# Side-chain replacements in a minibinder against a Bacillaceae polyketide cyclase family protein

The target surface covered by the binder had two parts: a largely hydrophobic helical stretch, and neighbouring strands and loops bearing basic, polar and aliphatic side chains. It belonged to a Bacillaceae protein of the polyketide cyclase / dehydrase and lipid transport family.

Target sequence, possibly one domain of the protein: MADFRASVIITEPVDVVFAYFANMSYAPEYMSNVEETEKLTDGPVGVGTKYRELRKVRGKNATAEIEYLAYEKNVAIKRRSNSNGLLVDYDYRFAEIQEGTQVEFEGKVHVKGLMMRLTKRVLVNIIKTEDGDHVQRAKELLESEESSLKINREY

Starting minibinder, 93 residues: DDEARADWLALLLLLLADEMLEEYIDIFMAAIDADPRYGLTPEQREAVRAILQEMVDFRRRSGGSSYDEEFRELLRLARRVMALLRRAAEENQ

Predicted structure:
């Protein structure tokens, strides 16, 4: 079961919307606490692609490794973030509709051990605050005339 | 396993806003008290709470430390908590 969800309709073609989420070089635009990303693997984005992600956490630099666990062009992306053993799965699904693109997001925090129910709920709330409403932010940016024209589909 | 739990204990405290630090201790003590495996004596309960307080106190004064330095010290303290809980669980058998 997902720990947090969002759903938006973005009035742009599915290949534009998908590329924006699939190419992690765009993540700093819609995730305000992400400062930069660096692709660690060669070749086009797909299952097994890895990125390093640099975040600000309470004013301090923290890193995470992101791995693509599922990838189906224009349909689905699943990525796992690992920061010192904190695992968060980010799952995006895309559907072409008459109004543009339907994006459905699910996030899941993986916990192990003793304090799972209580610590998980607190940790989920922290991550929701840090990630913000990033899917809504991506919608706003993509629906800007200038931003949608710049999306690099070669990634 | 105890290492994954120590990581989580330390990571949660690293991420938590300053206003929530006292809530952290109460949440963990309540969860420990609710777990029948441990059966902490009053002395063990106080020892665990004291280490959790050391972690919060360190977090409050570590503004000049890097993220990695904070994590390393909080993890060291978290491992002490897990060791006490493991010992209590063994004694409760």
């Amino acid at each position: 079961m997902a720990d947090f969800r969002a759903s938006v309709i973005i009035t742009e073609p599915v290949d534009v919307v998908f590329a924006y989420f699939a190419n992690m070089s765009y993540a700093p635009e819609y995730m305000s606490n992400v400062e930069e990303t660096e692709k660690l693997t060669d070749g086009p984005v797909g299952v097994g692609t890895k990125y390093r992600e640099l975040r600000k956490v309470r004013g301090k630099n923290a890193t995470a490794e992101i791995e693509y666990l599922a990838y189906e062009k224009n349909v689905a992306i699943k990525r796992r973030s690992n920061s010192n053993g904190l695992l968060v799965d980010y799952d995006y699904r895309f559907a072409e509709i008459q109004e543009g693109t339907q994006v459905e997001f699910e996030g899941k925090v993986h916990v192990k051990g003793l304090m799972m129910r209580l610590t998980k709920r607190v940790l989920v709330n922290i991550i929701k605050t840090e990630d913000g409403d990033h899917v809504q932010r991506a919608k706003e940016l993509l629906e800007s005339e200038e931003s949608s024209l710049k999306i690099n589909r070669e990634y | 396993d105890d290492e994954a739990r120590a990581d989580w204990l330390a990571l949660l405290l690293l991420l938590l806003a300053d206003e929530m630090l006292e809530e952290y201790i109460d949440i963990f003590m309540a969860a420990i008290d609710a777990d029948p495996r441990y059966g902490l004596t009053p002395e063990q309960r106080e020892a665990v709470r004291a280490i959790l307080q050391e972690m919060v106190d360190f977090r409050r004064r570590s503004g000049g430390s890097s993220y990695d330095e904070e994590f390393r010290e909080l993890l060291r303290l978290a491992r002490r908590v897990m060791a006490l809980l493991r010992r209590a669980a063994e004694e409760n058998q």

All structures and outcomes described here came from computational prediction, and none was checked by experiment. Each step was made on the best design so far, called the parent, and compared with it.

Step 1. The replacement p.Leu15Tyr changed a leucine in the binder's first helix that lay against target Ile126. The variant ranked lower and was dropped. It could not be placed reliably on the target, so the idea that a larger, more polar ring fitted poorly remained a conjecture.

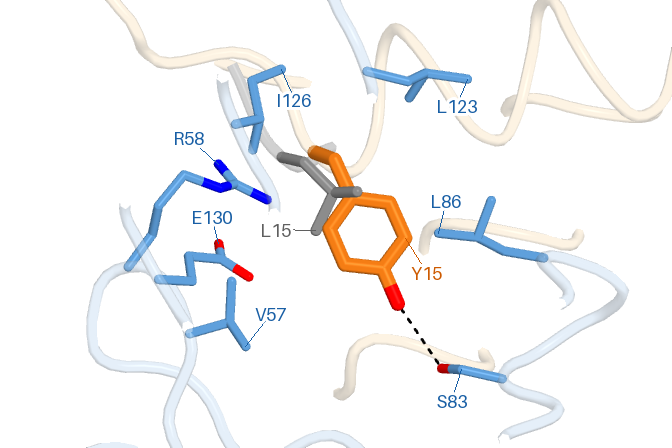
The p.Leu15Tyr site with target residues including Leu123, Ile126 and Glu130, showing the old side chain in gray, the new one in orange and the target in blue. Here and below, any dashes link polar atoms that lie close in one sampled model; the discussion ignores those that don't recur across predictions.

Step 2. In helix 2, p.Phe28Val exchanged a ring resting on target Met115 for a small branched side chain. The modelled interface improved greatly, and this became the parent. Val28 made no steady target contact, but binder Trp8, Leu9 and Leu15 gained packing on target Lys120, Met115 and Leu123, respectively. Binder Ile32 lost Met115, and Gly63 lost its backbone hydrogen bond to target Lys60. Removing the ring may have let helix 1 settle more closely onto the target.

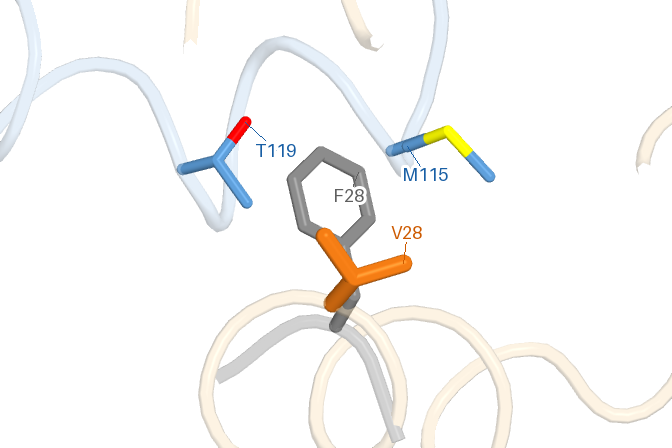
The p.Phe28Val site beside target Met115 and Thr119.

Step 3. The pair p.Asp18Ala/p.Arg59Trp altered a helix 2 aspartate with no stable target partner and a helix 3 arginine that packed against target Arg58 despite their like charges. It was predicted to impair binding severely and was discarded. No dependable pose emerged, leaving neither contacts to explain the loss nor a way to divide it between the replacements.

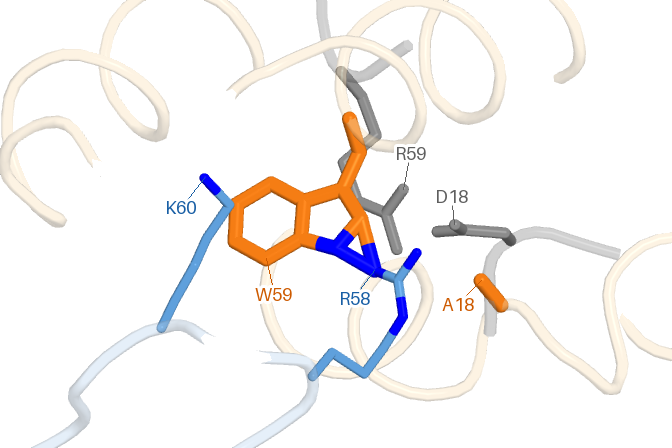
The p.Asp18Ala/p.Arg59Trp pair with target Arg58 and Lys60.

Step 4. Just after helix 1, p.Leu16Trp enlarged a loop residue that touched target Ile126. This design ranked far lower, and the parent stood. The tryptophan lay on target Val122 instead, while binder Leu12 lost Val122 and Trp8 lost target Lys120, although Gly63 regained its bond to target Lys60. The bulky indole probably disturbed the seating of helix 1.

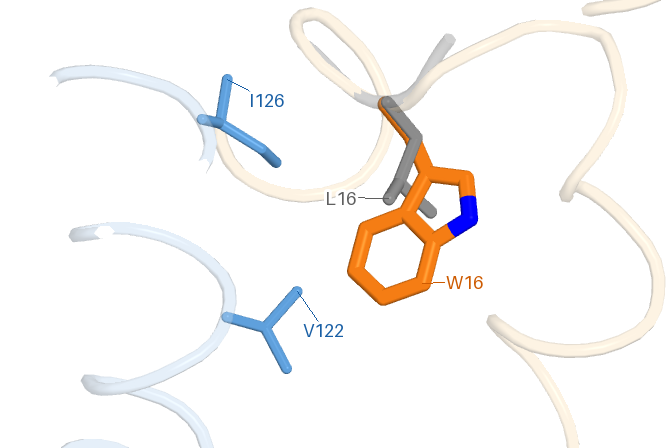
The p.Leu16Trp site with target Val122 and Ile126.

Step 5. In the loop before helix 4, p.Ser65Leu replaced a serine whose backbone hydrogen-bonded to target Lys60. The change was predicted to improve binding and was carried forward. Leucine kept the same bond and added no contact, so the contacts did not explain the gain; an effect on loop conformation was one possibility.

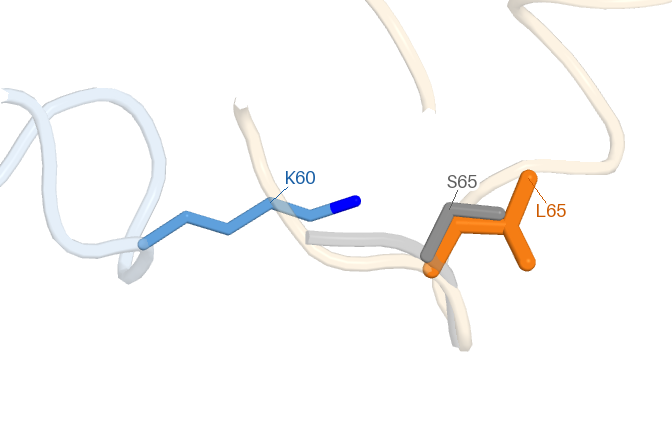
The p.Ser65Leu site next to target Lys60.

Step 6. Two helix 1 positions changed in p.Arg5Val/p.Leu11Asn: the arginine had leaned on target Met115, and the leucine on target Asn84 and Leu86. The variant ranked higher and became the parent. Val5 kept Met115, while Asn11 kept Leu86 and formed a hydrogen bond to the backbone of Asn84. Binder Val28 and Ile32 also picked up Met115, and Tyr67 reached target Lys60. An amide plausibly suited the exposed loop backbone, and valine the nonpolar methionine, but neither replacement was tested alone.

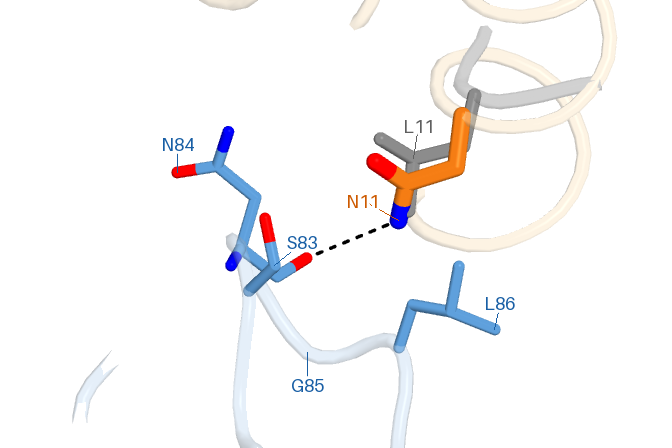
The p.Leu11Asn site with target Ser83, Asn84, Gly85 and Leu86.

Step 7. With p.Leu9Phe, an aromatic ring replaced another helix 1 neighbour of target Met115. The ranking hardly moved, and the parent was kept. Phe9 still touched the methionine, which gained binder Tyr38 and Leu85 as partners but lost Val5 and Val28. Packing seemed to have been redistributed without net benefit.

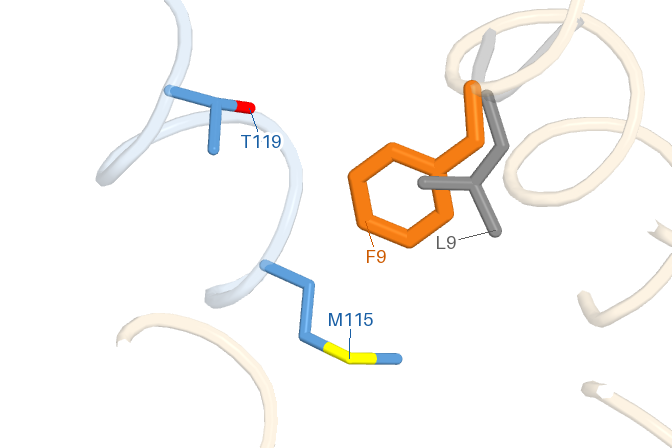
The p.Leu9Phe site near target Met115 and Thr119.

Step 8. The replacement p.Ser66Ala removed the hydroxyl from a loop residue that only grazed target Lys60. Predicted binding was essentially unchanged, so serine stayed. Alanine was equally peripheral, suggesting that the hydroxyl had contributed little.

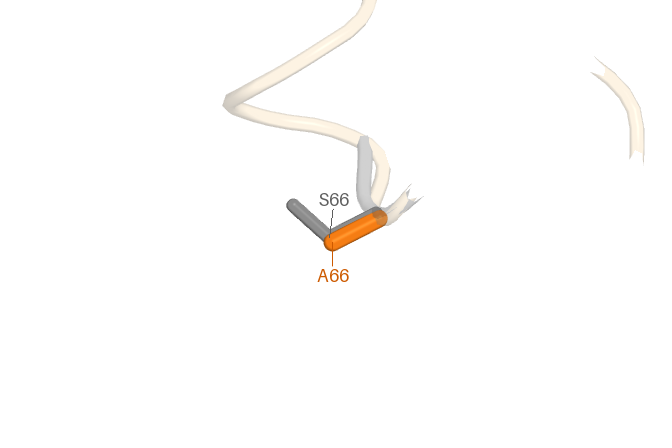
The p.Ser66Ala site, with no target residue near enough to be drawn.

Step 9. Two acidic groups were removed by p.Asp7Gly/p.Asp18Asn. Asp7, in helix 1, had brushed target Asn84 and Gly85, while Asp18 had no regular target partner. The variant ranked about level with the parent and was not retained. Gly7 made no steady contact and Asn18 only just reached target Arg58, consistent with both positions lying at the margin of the interface.

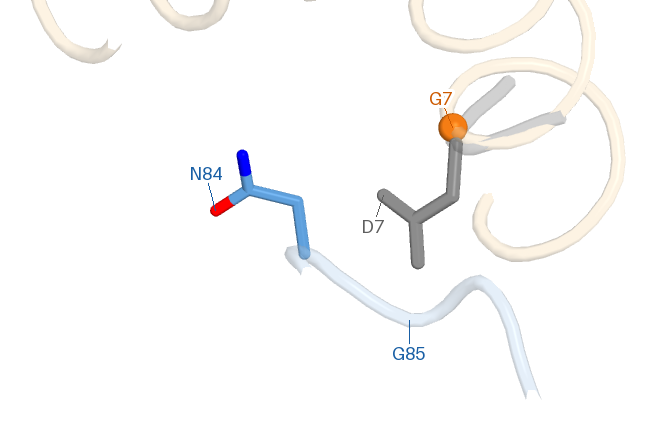
The p.Asp7Gly site beside target Asn84 and Gly85.

Step 10. The pair p.Leu14Tyr/p.Phe71Val changed a helix 1 leucine with a backbone hydrogen bond to target Arg58, and a helix 4 phenylalanine lying on target Asn84. The modelled interface deteriorated, and both replacements were dropped. Tyr14 kept the bond, added one to the backbone of target Val57, and packed against Val57 and Arg58; Val71 still touched Asn84. Further contacts appeared with target Asn61, Ser83 and Gly85, but binder Tyr67 lost its packing on Val57 and Lys60, as did Glu70 on Lys60. Loosening of helix 4 may have outweighed the gains, and either replacement could have caused it.

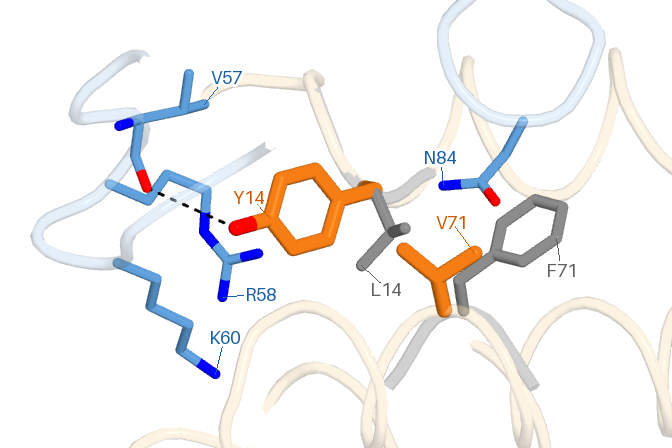
The p.Leu14Tyr/p.Phe71Val pair with target Val57, Arg58, Lys60 and Asn84.

Step 11. In p.Ala4Val/p.Leu14Asp, a helix 1 alanine that skimmed target Met116 was enlarged, and the leucine bonded through its backbone to target Arg58 became acidic. There was no appreciable change in rank, and the parent remained. Val4 packed against Met116, and Asp14 added a salt bridge to Arg58 while keeping the backbone bond, but binder Glu70 stopped packing on target Lys60. The new ion pair may have done little more than repay the cost of shedding water.

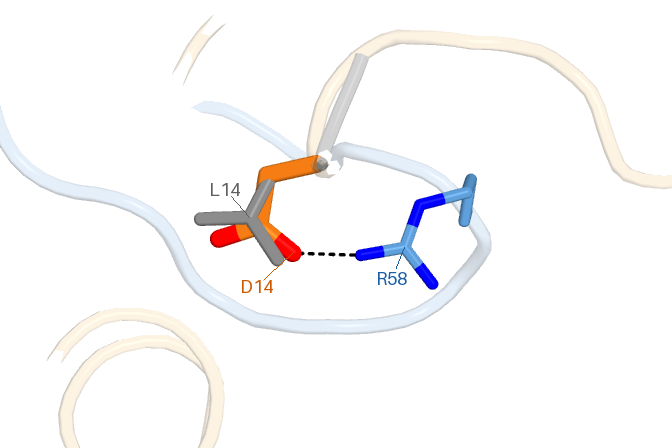
The p.Leu14Asp site with target Arg58.

Step 12. The replacement p.Asp7Ser put a small neutral residue where aspartate had lightly touched target Asn84 and Gly85. The modelled interface was about as good as before, and the change was not kept. Serine only brushed Asn84, so the charge here appeared dispensable.

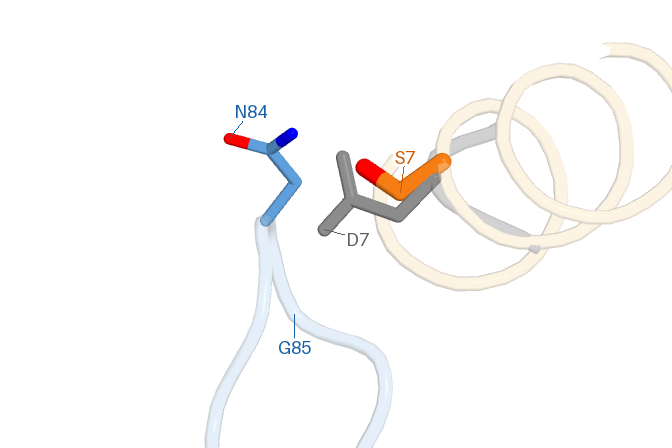
The p.Asp7Ser site near target Asn84 and Gly85.

Step 13. In helix 1, p.Leu12Ala shortened a side chain that spanned target Val122 and Leu123. This was predicted to impair binding, and leucine was retained. Alanine reached only Leu123, probably leaving part of the hydrophobic helix face uncovered.

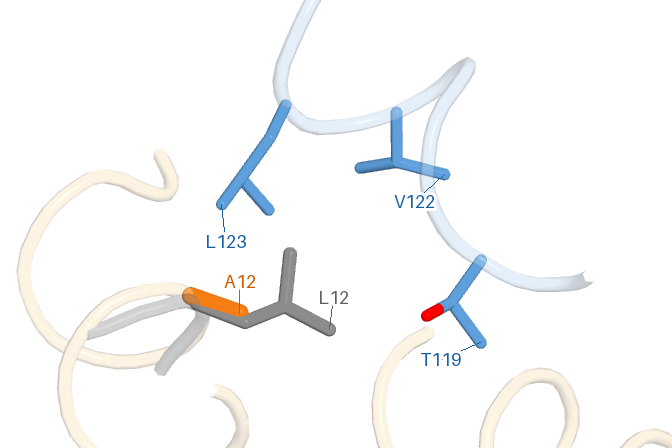
The p.Leu12Ala site with target Thr119, Val122 and Leu123.

Step 14. In the loop after helix 2, p.Pro36Tyr replaced a proline in glancing contact with target Leu114. The variant ranked alongside the parent, which stayed in place. Tyrosine found no lasting partner on the target, so its extra surface apparently went unused.

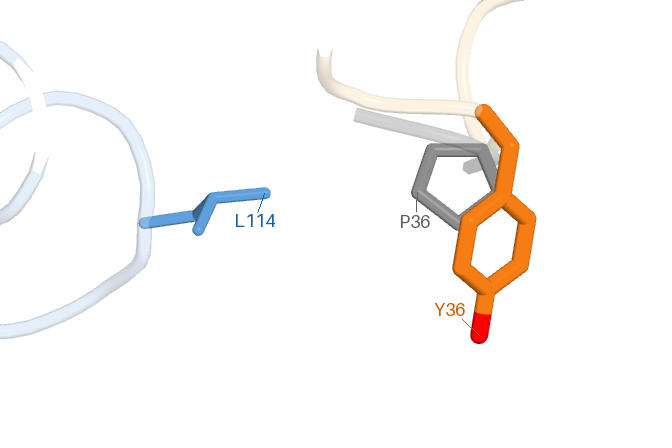
The p.Pro36Tyr site near target Leu114.

Step 15. The pair p.Leu14Gln/p.Leu16Tyr replaced two leucines, the first bonded through its backbone to target Arg58 and the second resting on target Ile126. Predicted binding stayed much the same, and neither replacement was adopted. Gln14 preserved the bond, Tyr16 moved onto target Val122 as binder Leu12 lost it, and Glu70 lost its salt bridge to target Lys60. Tryptophan had made the same switch to Val122 in step 4, so that switch alone was unlikely to explain its large penalty. Here Trp8 kept target Lys120, which may have mattered, although compensation by Gln14 could not be excluded.

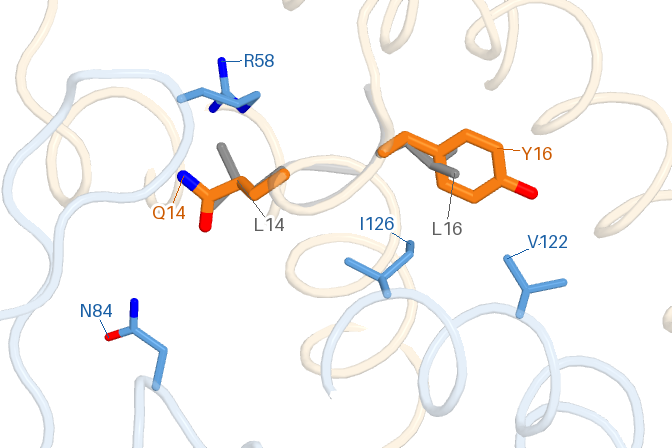
The p.Leu14Gln/p.Leu16Tyr pair with target Arg58, Asn84, Val122 and Ile126.

Step 16. With p.Asp7Ile, a branched hydrophobic residue replaced the aspartate at the fringe of target Asn84 and Gly85. The rank was practically unaltered, and the parent was kept. Isoleucine packed against Gly85, but a glycine presumably offered too little surface to make a difference.

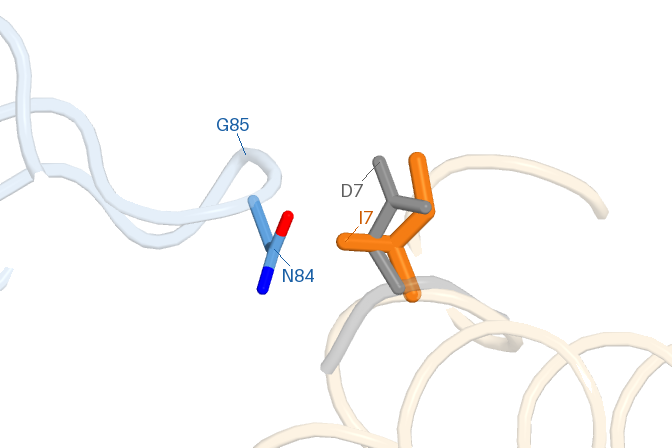
The p.Asp7Ile site beside target Asn84 and Gly85.

The best design overall was the one from step 6, carrying p.Arg5Val/p.Leu11Asn/p.Phe28Val/p.Ser65Leu. It ranked far higher than the start, and its interface was predicted with confidence.

Final sequence: DDEAVADWLANLLLLLADEMLEEYIDIVMAAIDADPRYGLTPEQREAVRAILQEMVDFRRRSGGLSYDEEFRELLRLARRVMALLRRAAEENQ

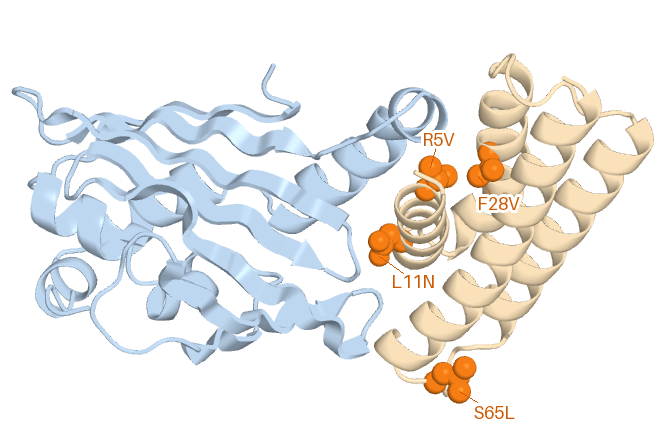
The final complex, with the target in pale blue, the binder in pale orange and the side chains that differ from the start as orange spheres.

Against this target, the predictions favored a hydrophobic face on binder helix 1. Trp8 lay among target Leu86, Val109, Val111, Met116, Lys120 and Leu123 and hydrogen-bonded to Thr119, while binder leucines 12, 15 and 16 covered target Val122, Leu123 and Ile126. Aliphatic residues at binder positions 5, 9, 28, 31 and 32 surrounded target Met115, with valine strongly preferred to phenylalanine at 28. Asparagine at 11, bonded to the backbone of target Asn84, was favored in combination with valine at 5.

On the basic side of the site, the favored design held target Lys60 through backbone bonds from binder residues 62, 63 and 65, with leucine preferred to serine at 65. Binder Glu70 paired with target Arg58 and Lys60, flanked by the aromatic rings of Tyr67 and Phe71.

The predictions argued against alanine at binder position 12, tyrosine at 15 and tryptophan at 16, and against the pairs p.Asp18Ala/p.Arg59Trp and p.Leu14Tyr/p.Phe71Val. Variants at the peripheral positions 4, 7, 36 and 66 brought no predicted advantage, even when they added a contact.